Substitutions in a minibinder against a putative pterin-4-alpha-carbinolamine dehydratase

Target, a putative pterin-4-alpha-carbinolamine dehydratase from Pseudomonadota: MMQKLNSTQVAEMLFTLPGWSHDAQRESISRTYVFADFMQAFAFMTQIAMAAEKHNHHPEWSNVYNRVSITWTTHDVNGLSGNDIAMAQLCDRACAAYAQASSST

Starting minibinder, 72 residues: MKEKIFNVKVTFSLEDIVGEQEFEVSESKLEKGVKLAYEASEAGLREFYKEVSDNPDEKPDIKIKVTVKEKE

This is the structural model for those sequences.
């Protein structure tokens, strides 16, 4: 069952997400990823889109060339939930794969 | 003279999970944009499969469709 995180839980969980910013007013977390090119950004978004469908938890996001800005929040609880943290951690893992693929060629 | 802008929509699936993405591209870059959309989508689907599959060495059942429409 999905539960809204309190401010102390959010602060503690954000230690695992050093690249993510907390917007207390919106009760959301956000990060902007910068890729080597549009291909990597698009591939990353494709991977996250599939994960979002699998977990039935979808981001608010945008893409401009090699940049992807992602925001996670849980509307059902009007705040942050464990799902937002898990998806943010998944995004960080996914990003690493594309950065390494670019550098190996 | 203004260059026409196209919407490129990519619909992709892995087994029973379906997703889509779209972007805009100028007419002069359309051919490269369509090729990029297909290749990037395939790369993203393969990374997703590696993350979720118990048998990542097996070939995933990937389907990708690219649709192009001129923007107004």

The site is a mostly helical surface of the target. A largely nonpolar stretch runs from F38, M39 and F42 past T46 to M50, with K54 at its far end. The binder covers it with two strands, which supply F12, I17, Q21 and F23, and a helix, which supplies L36, A40, L45, E47, F48 and V52. Binder Q21 hydrogen bonds to target T46 and the backbone of target F42, and binder E51 forms a salt bridge with target R93.

All structures and effects on binding described here come from computation, and none has been measured. Each step makes one or more substitutions in the parent sequence, meaning the best binder up to that point.

L14→A is predicted to diminish binding. Both leucine and alanine at this first-strand position only graze target M50. Elsewhere, binder F12 picks up target A49 and binder A37 picks up target F42, so the contacts do not explain the loss. The leucine may help support the binder's own fold, and it stays.

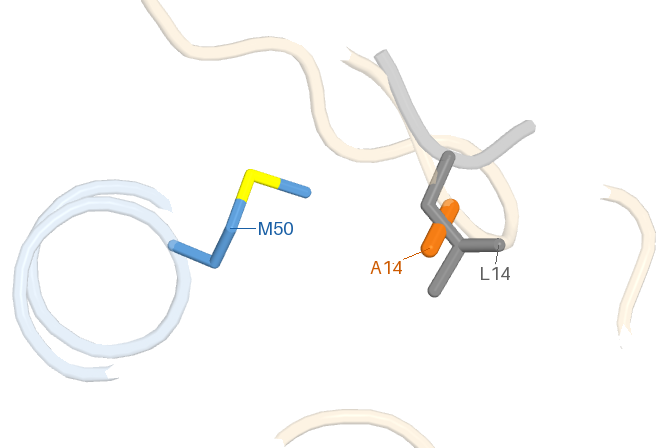
L14→A beside target M50, with the old side chain in gray, the new one in orange and the target's residues in blue. Only one of the repeated predictions is pictured each time, with dashes for its possible hydrogen bonds; the text goes by what most predictions agree on, which may be fewer bonds.

F48→T brings a large predicted loss. In the parent sequence this phenylalanine extends from the binder's helix to lie against target Q47, M50, A51 and K54. With threonine, the binder cannot be placed reliably on the target. A small, polar, beta-branched residue probably covers too little of that surface, and it also suits a helix less well.

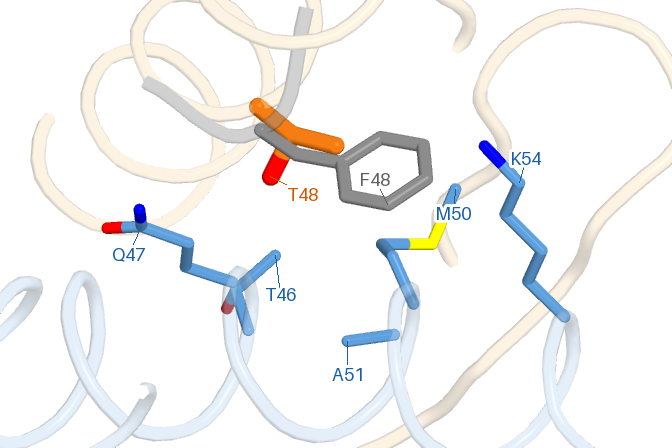
F48→T with target T46, Q47, M50, A51 and K54.

Q21→N + A40→L comes out far behind in the prediction. Binder Q21, on the second strand, rests on target F42 and M45 besides making its hydrogen bonds, while binder A40, on the helix, fits against target M39, F42 and A43. The variant yields no trustworthy model of the complex. Asparagine may be too short or leucine too bulky, but this step cannot separate the two.

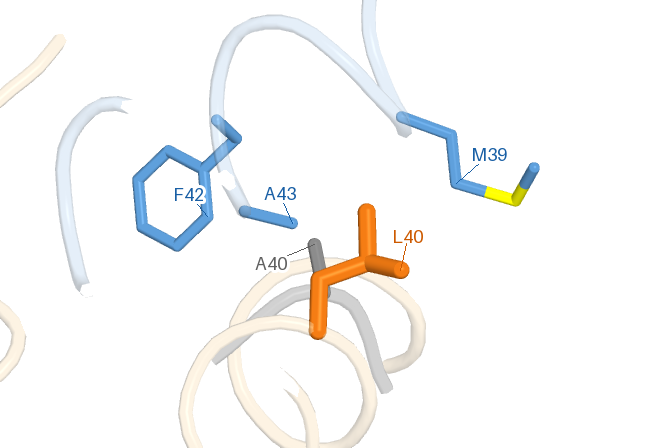
A40→L with target M39, F42 and A43.

F23→L leaves predicted binding about the same. Leucine at this second-strand position meets target F38 and F42 just as phenylalanine does, suggesting that an aliphatic side chain can serve this aromatic patch about as well as another ring. The parent sequence keeps F23.

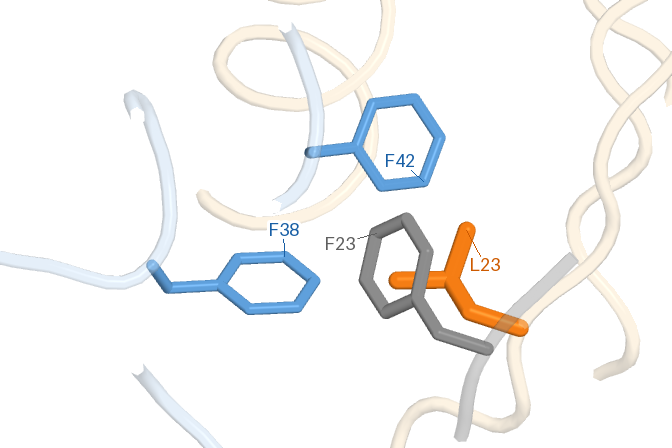
F23→L next to target F38 and F42.

G19→S is predicted to boost binding. The glycine, on the second strand, makes only glancing contact with target M50, whereas serine sits against target A49. Binder E51 also gains contact with target L90. A small side chain plausibly fills space that glycine leaves empty, and it may steady the strand as well. S19 is carried forward in the new parent sequence.

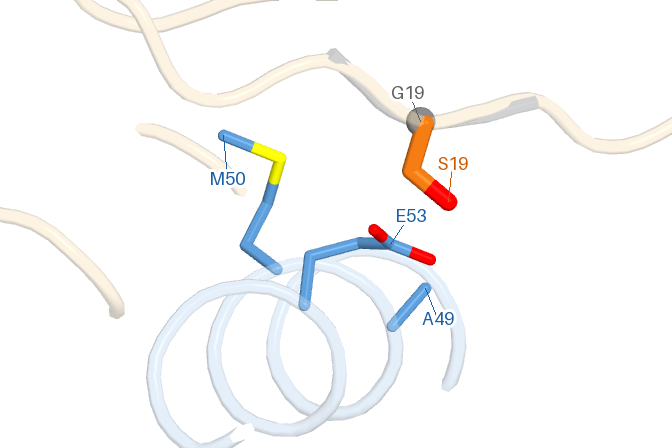
G19→S with target A49, M50 and E53.

With F12→L, the modelled interaction gets much weaker. In the current parent sequence the ring reaches from the first strand across target T46, A49 and M50, and leucine retains only T46. Binder Q21 also loses target M45 and its hydrogen bond to the target F42 backbone, and binder L45 comes away from target T46. The broad ring appears to help seat its neighbours, so hydrophobicity alone seems insufficient here.

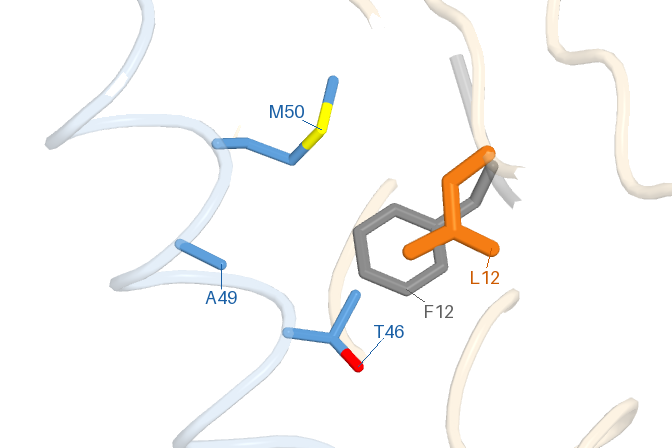
F12→L with target T46, A49 and M50.

Q21→K + F48→Y is predicted to diminish binding sharply. Lysine still lies along target F42 and M45 but lacks the glutamine's hydrogen bonds. Tyrosine keeps target Q47, M50 and A51 while losing K54. Contacts also disappear between binder F23 and target F38, binder E51 and target L90, and binder V52 and target K54. The new charge, the added hydroxyl or both could be unsettling the interface.

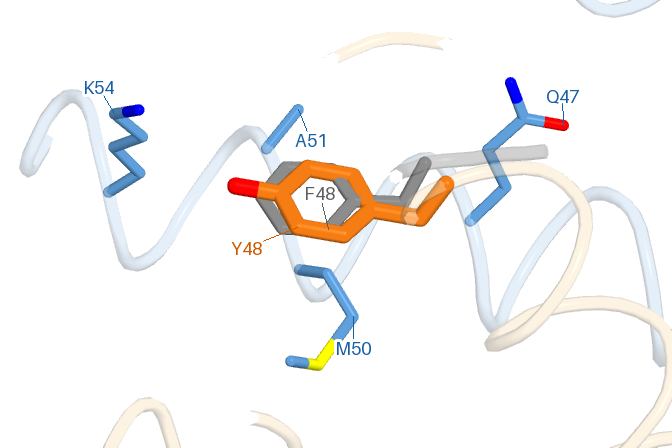
F48→Y among target Q47, M50, A51 and K54.

L14→V comes out about level in the prediction. Valine makes fuller contact with target M50 than leucine does, to no evident advantage. Taken with the earlier alanine, this suggests that binder position 14 needs some nonpolar bulk, and that closer contact with M50 matters little there. L14 is retained.

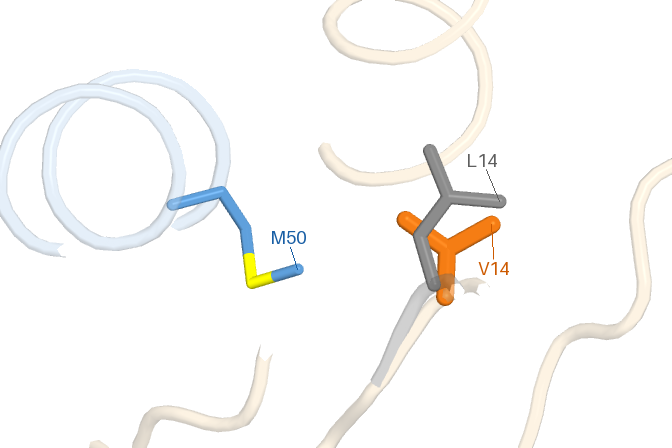
L14→V beside target M50.

F23→Q gives a predicted loss. Glutamine still touches target F38 and F42, so the partners are the same and the difference is probably chemical. Phenylalanine and leucine both offer those rings a nonpolar surface, whereas an amide gives up favorable contact with water when it lies against them.

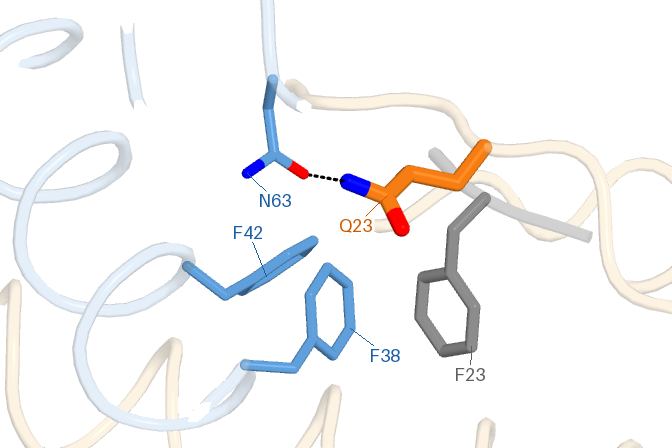
F23→Q with target F38, F42 and N63.

V52→S makes little difference to predicted binding. Valine on the binder's helix leans on target K54, which serine scarcely reaches. Binder L36 also loses target F38, and binder E51 loses target L90. These contacts seem to contribute little, and the parent sequence stays as it is.

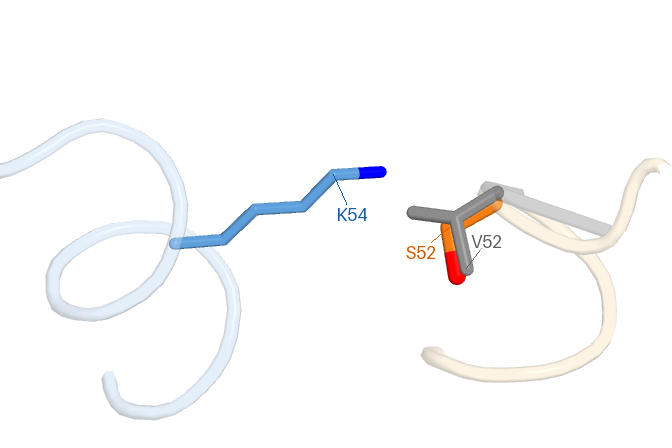
V52→S near target K54.

I17→W falls far behind the parent sequence in the prediction. Isoleucine on the second strand nestles against target M50 and K54, and with tryptophan no dependable bound arrangement emerges. There are no new contacts to inspect, but a reasonable inference is that the indole is too large for the space.

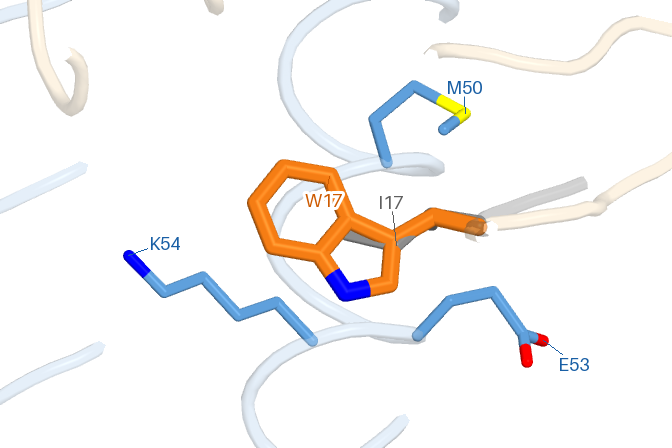
I17→W with target M50, E53 and K54.

After F12→T + V18→N, the modelled interaction gets weaker. Threonine only skims target T46 and M50 and no longer reaches A49, while binder position 18 has marginal contact with target E53 both before and after. Binder Q21 loses its hydrogen bond to the target F42 backbone, binder F23 leaves target F38, and binder L45 leaves target T46. The resemblance to F12→L points toward the missing ring, though V18→N is never tested alone, and the contacts do not explain why this loss is smaller.

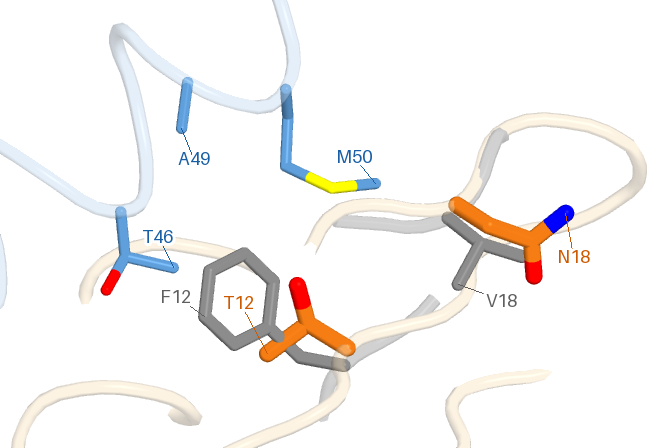
F12→T + V18→N, with target T46, A49 and M50.

S41→E produces a large predicted loss. This serine on the binder's helix lightly touches target F42 and T46, and the glutamate variant cannot be positioned with any certainty. The likely difficulty is fitting a longer, charged side chain against a mostly nonpolar surface, where neither of those residues can balance its charge.

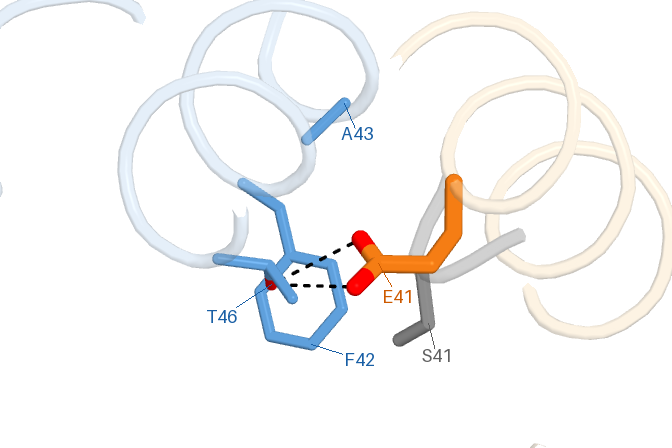
S41→E facing target F42, A43 and T46.

E47→Q leaves the modelled interaction essentially unchanged. The glutamate on the binder's helix contacts target Q47 and A97, and glutamine keeps only the former. Binder E51 again loses target L90. The negative charge at binder position 47 appears dispensable, but removing it offers no advantage, so E47 remains.

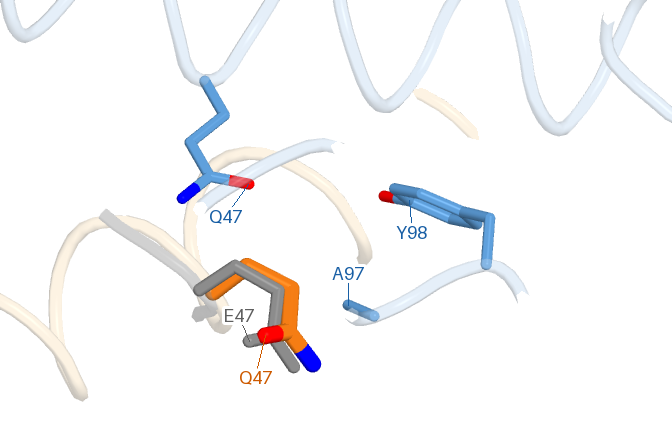
Binder E47→Q with target Q47, A97 and Y98.

A40→G comes out ahead in the prediction. Alanine presses against target M39, F42 and A43, while glycine only brushes those residues and target T46. Lighter contact does not by itself explain a gain, and glycine usually costs a helix some stability. Removing the methyl group may let the binder's helix settle more comfortably against the target. That would fit the earlier predicted loss with leucine here, although Q21 changed in that step too. G40 joins S19 in the parent sequence.

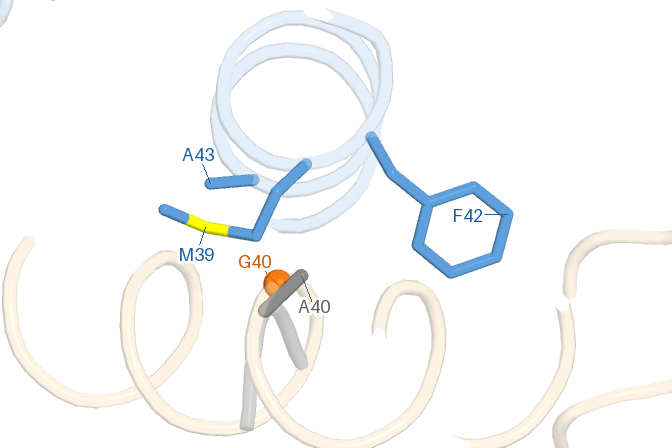
A40→G facing target M39, F42 and A43.

Q21→L + A43→L yields a predicted gain. In the current parent sequence, binder Q21 touches target F42 and M45 but no longer shows its hydrogen bonds. Leucine keeps those partners and adds target T46 and W61. On the helix, binder A43 hardly reaches target A43 and Y98, whereas leucine rests against both. Binder S41 now hydrogen bonds to target T46 and binder E47 gains target Y98, while binder F48 loses target Q47. Greater burial of nonpolar surface is a plausible cause, but neither leucine can be credited separately. Both are carried forward.

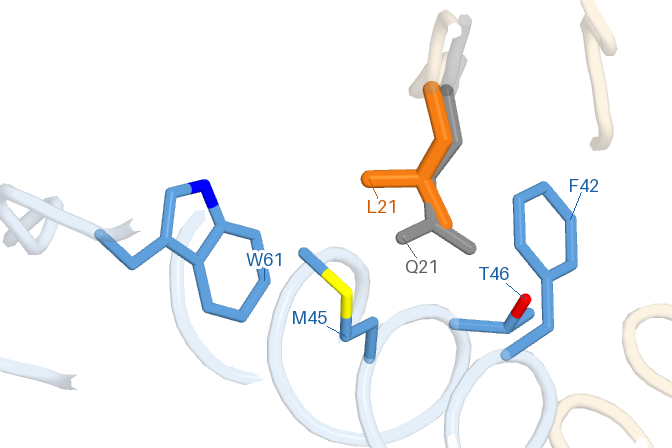
Q21→L with target F42, M45, T46 and W61.

E47→L + F48→L is predicted to diminish binding. Binder position 47 gives up target Q47 and A97, keeping Y98, and binder position 48 gives up target A51 and K54, keeping M50. Binder L43 loses target Y98 and binder V52 loses target K54, though binder E39 gains target M39. Removal of the ring is a likely contributor, given the predicted loss with F48→T, but the two substitutions are not isolated. Neither is kept.

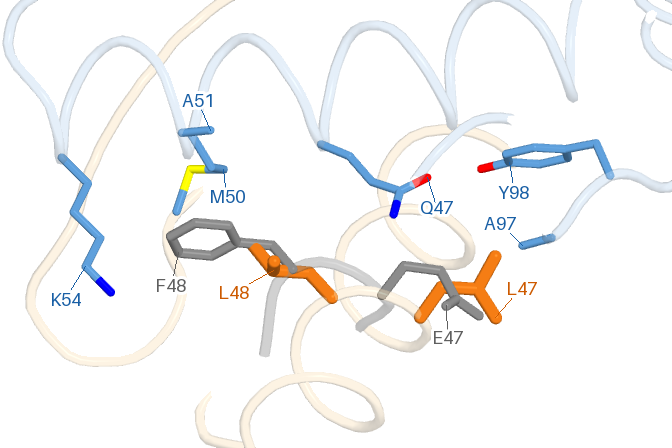
Binder E47→L + F48→L with target Q47, M50, A51, K54, A97 and Y98.

The best design overall carries G19→S + Q21→L + A40→G + A43→L. It comes out far ahead of the starting binder in the prediction, and its interface is modelled with confidence.

Final sequence: MKEKIFNVKVTFSLEDIVSELEFEVSESKLEKGVKLAYEGSELGLREFYKEVSDNPDEKPDIKIKVTVKEKE

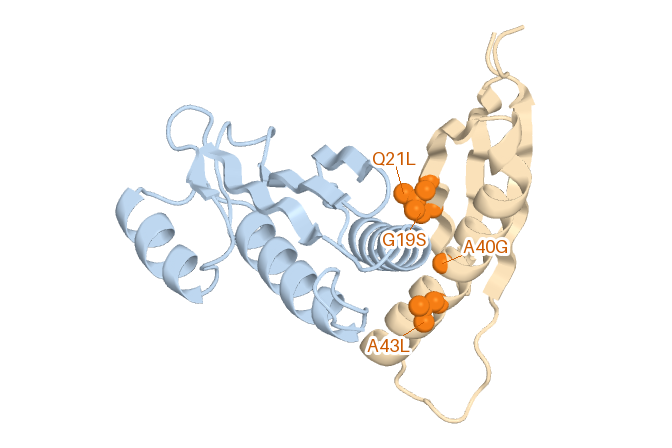
The whole final complex, with the target in pale blue, the binder in pale orange and the side chains that differ from the start as orange spheres.

Against this target, the predictions favor a binder that covers the stretch from target F38 to K54 with closely fitted nonpolar side chains. Two binder phenylalanines appear to carry much of the interface: F12 over target T46, A49 and M50, and F48 over target M50, A51 and K54. Every variant that replaces either one is predicted to bind less well. Around them, the favored binder has isoleucine at 17, phenylalanine or leucine at 23, and leucine or valine at 14. Leucines at binder positions 21 and 43, introduced together, extend the coverage to target W61 and Y98.

The predictions also favor small residues where the two proteins appear to come close, with binder serine at 19 against target A49, glycine at 40, and serine at 41 hydrogen bonding to target T46. The binder tolerates glutamine at 47 and serine at 52. The changes to avoid, on the computed evidence, are shrinking either key phenylalanine, trimming position 14 to alanine, and placing tryptophan at 17, a polar amide at 23 or a long, charged glutamate at 41.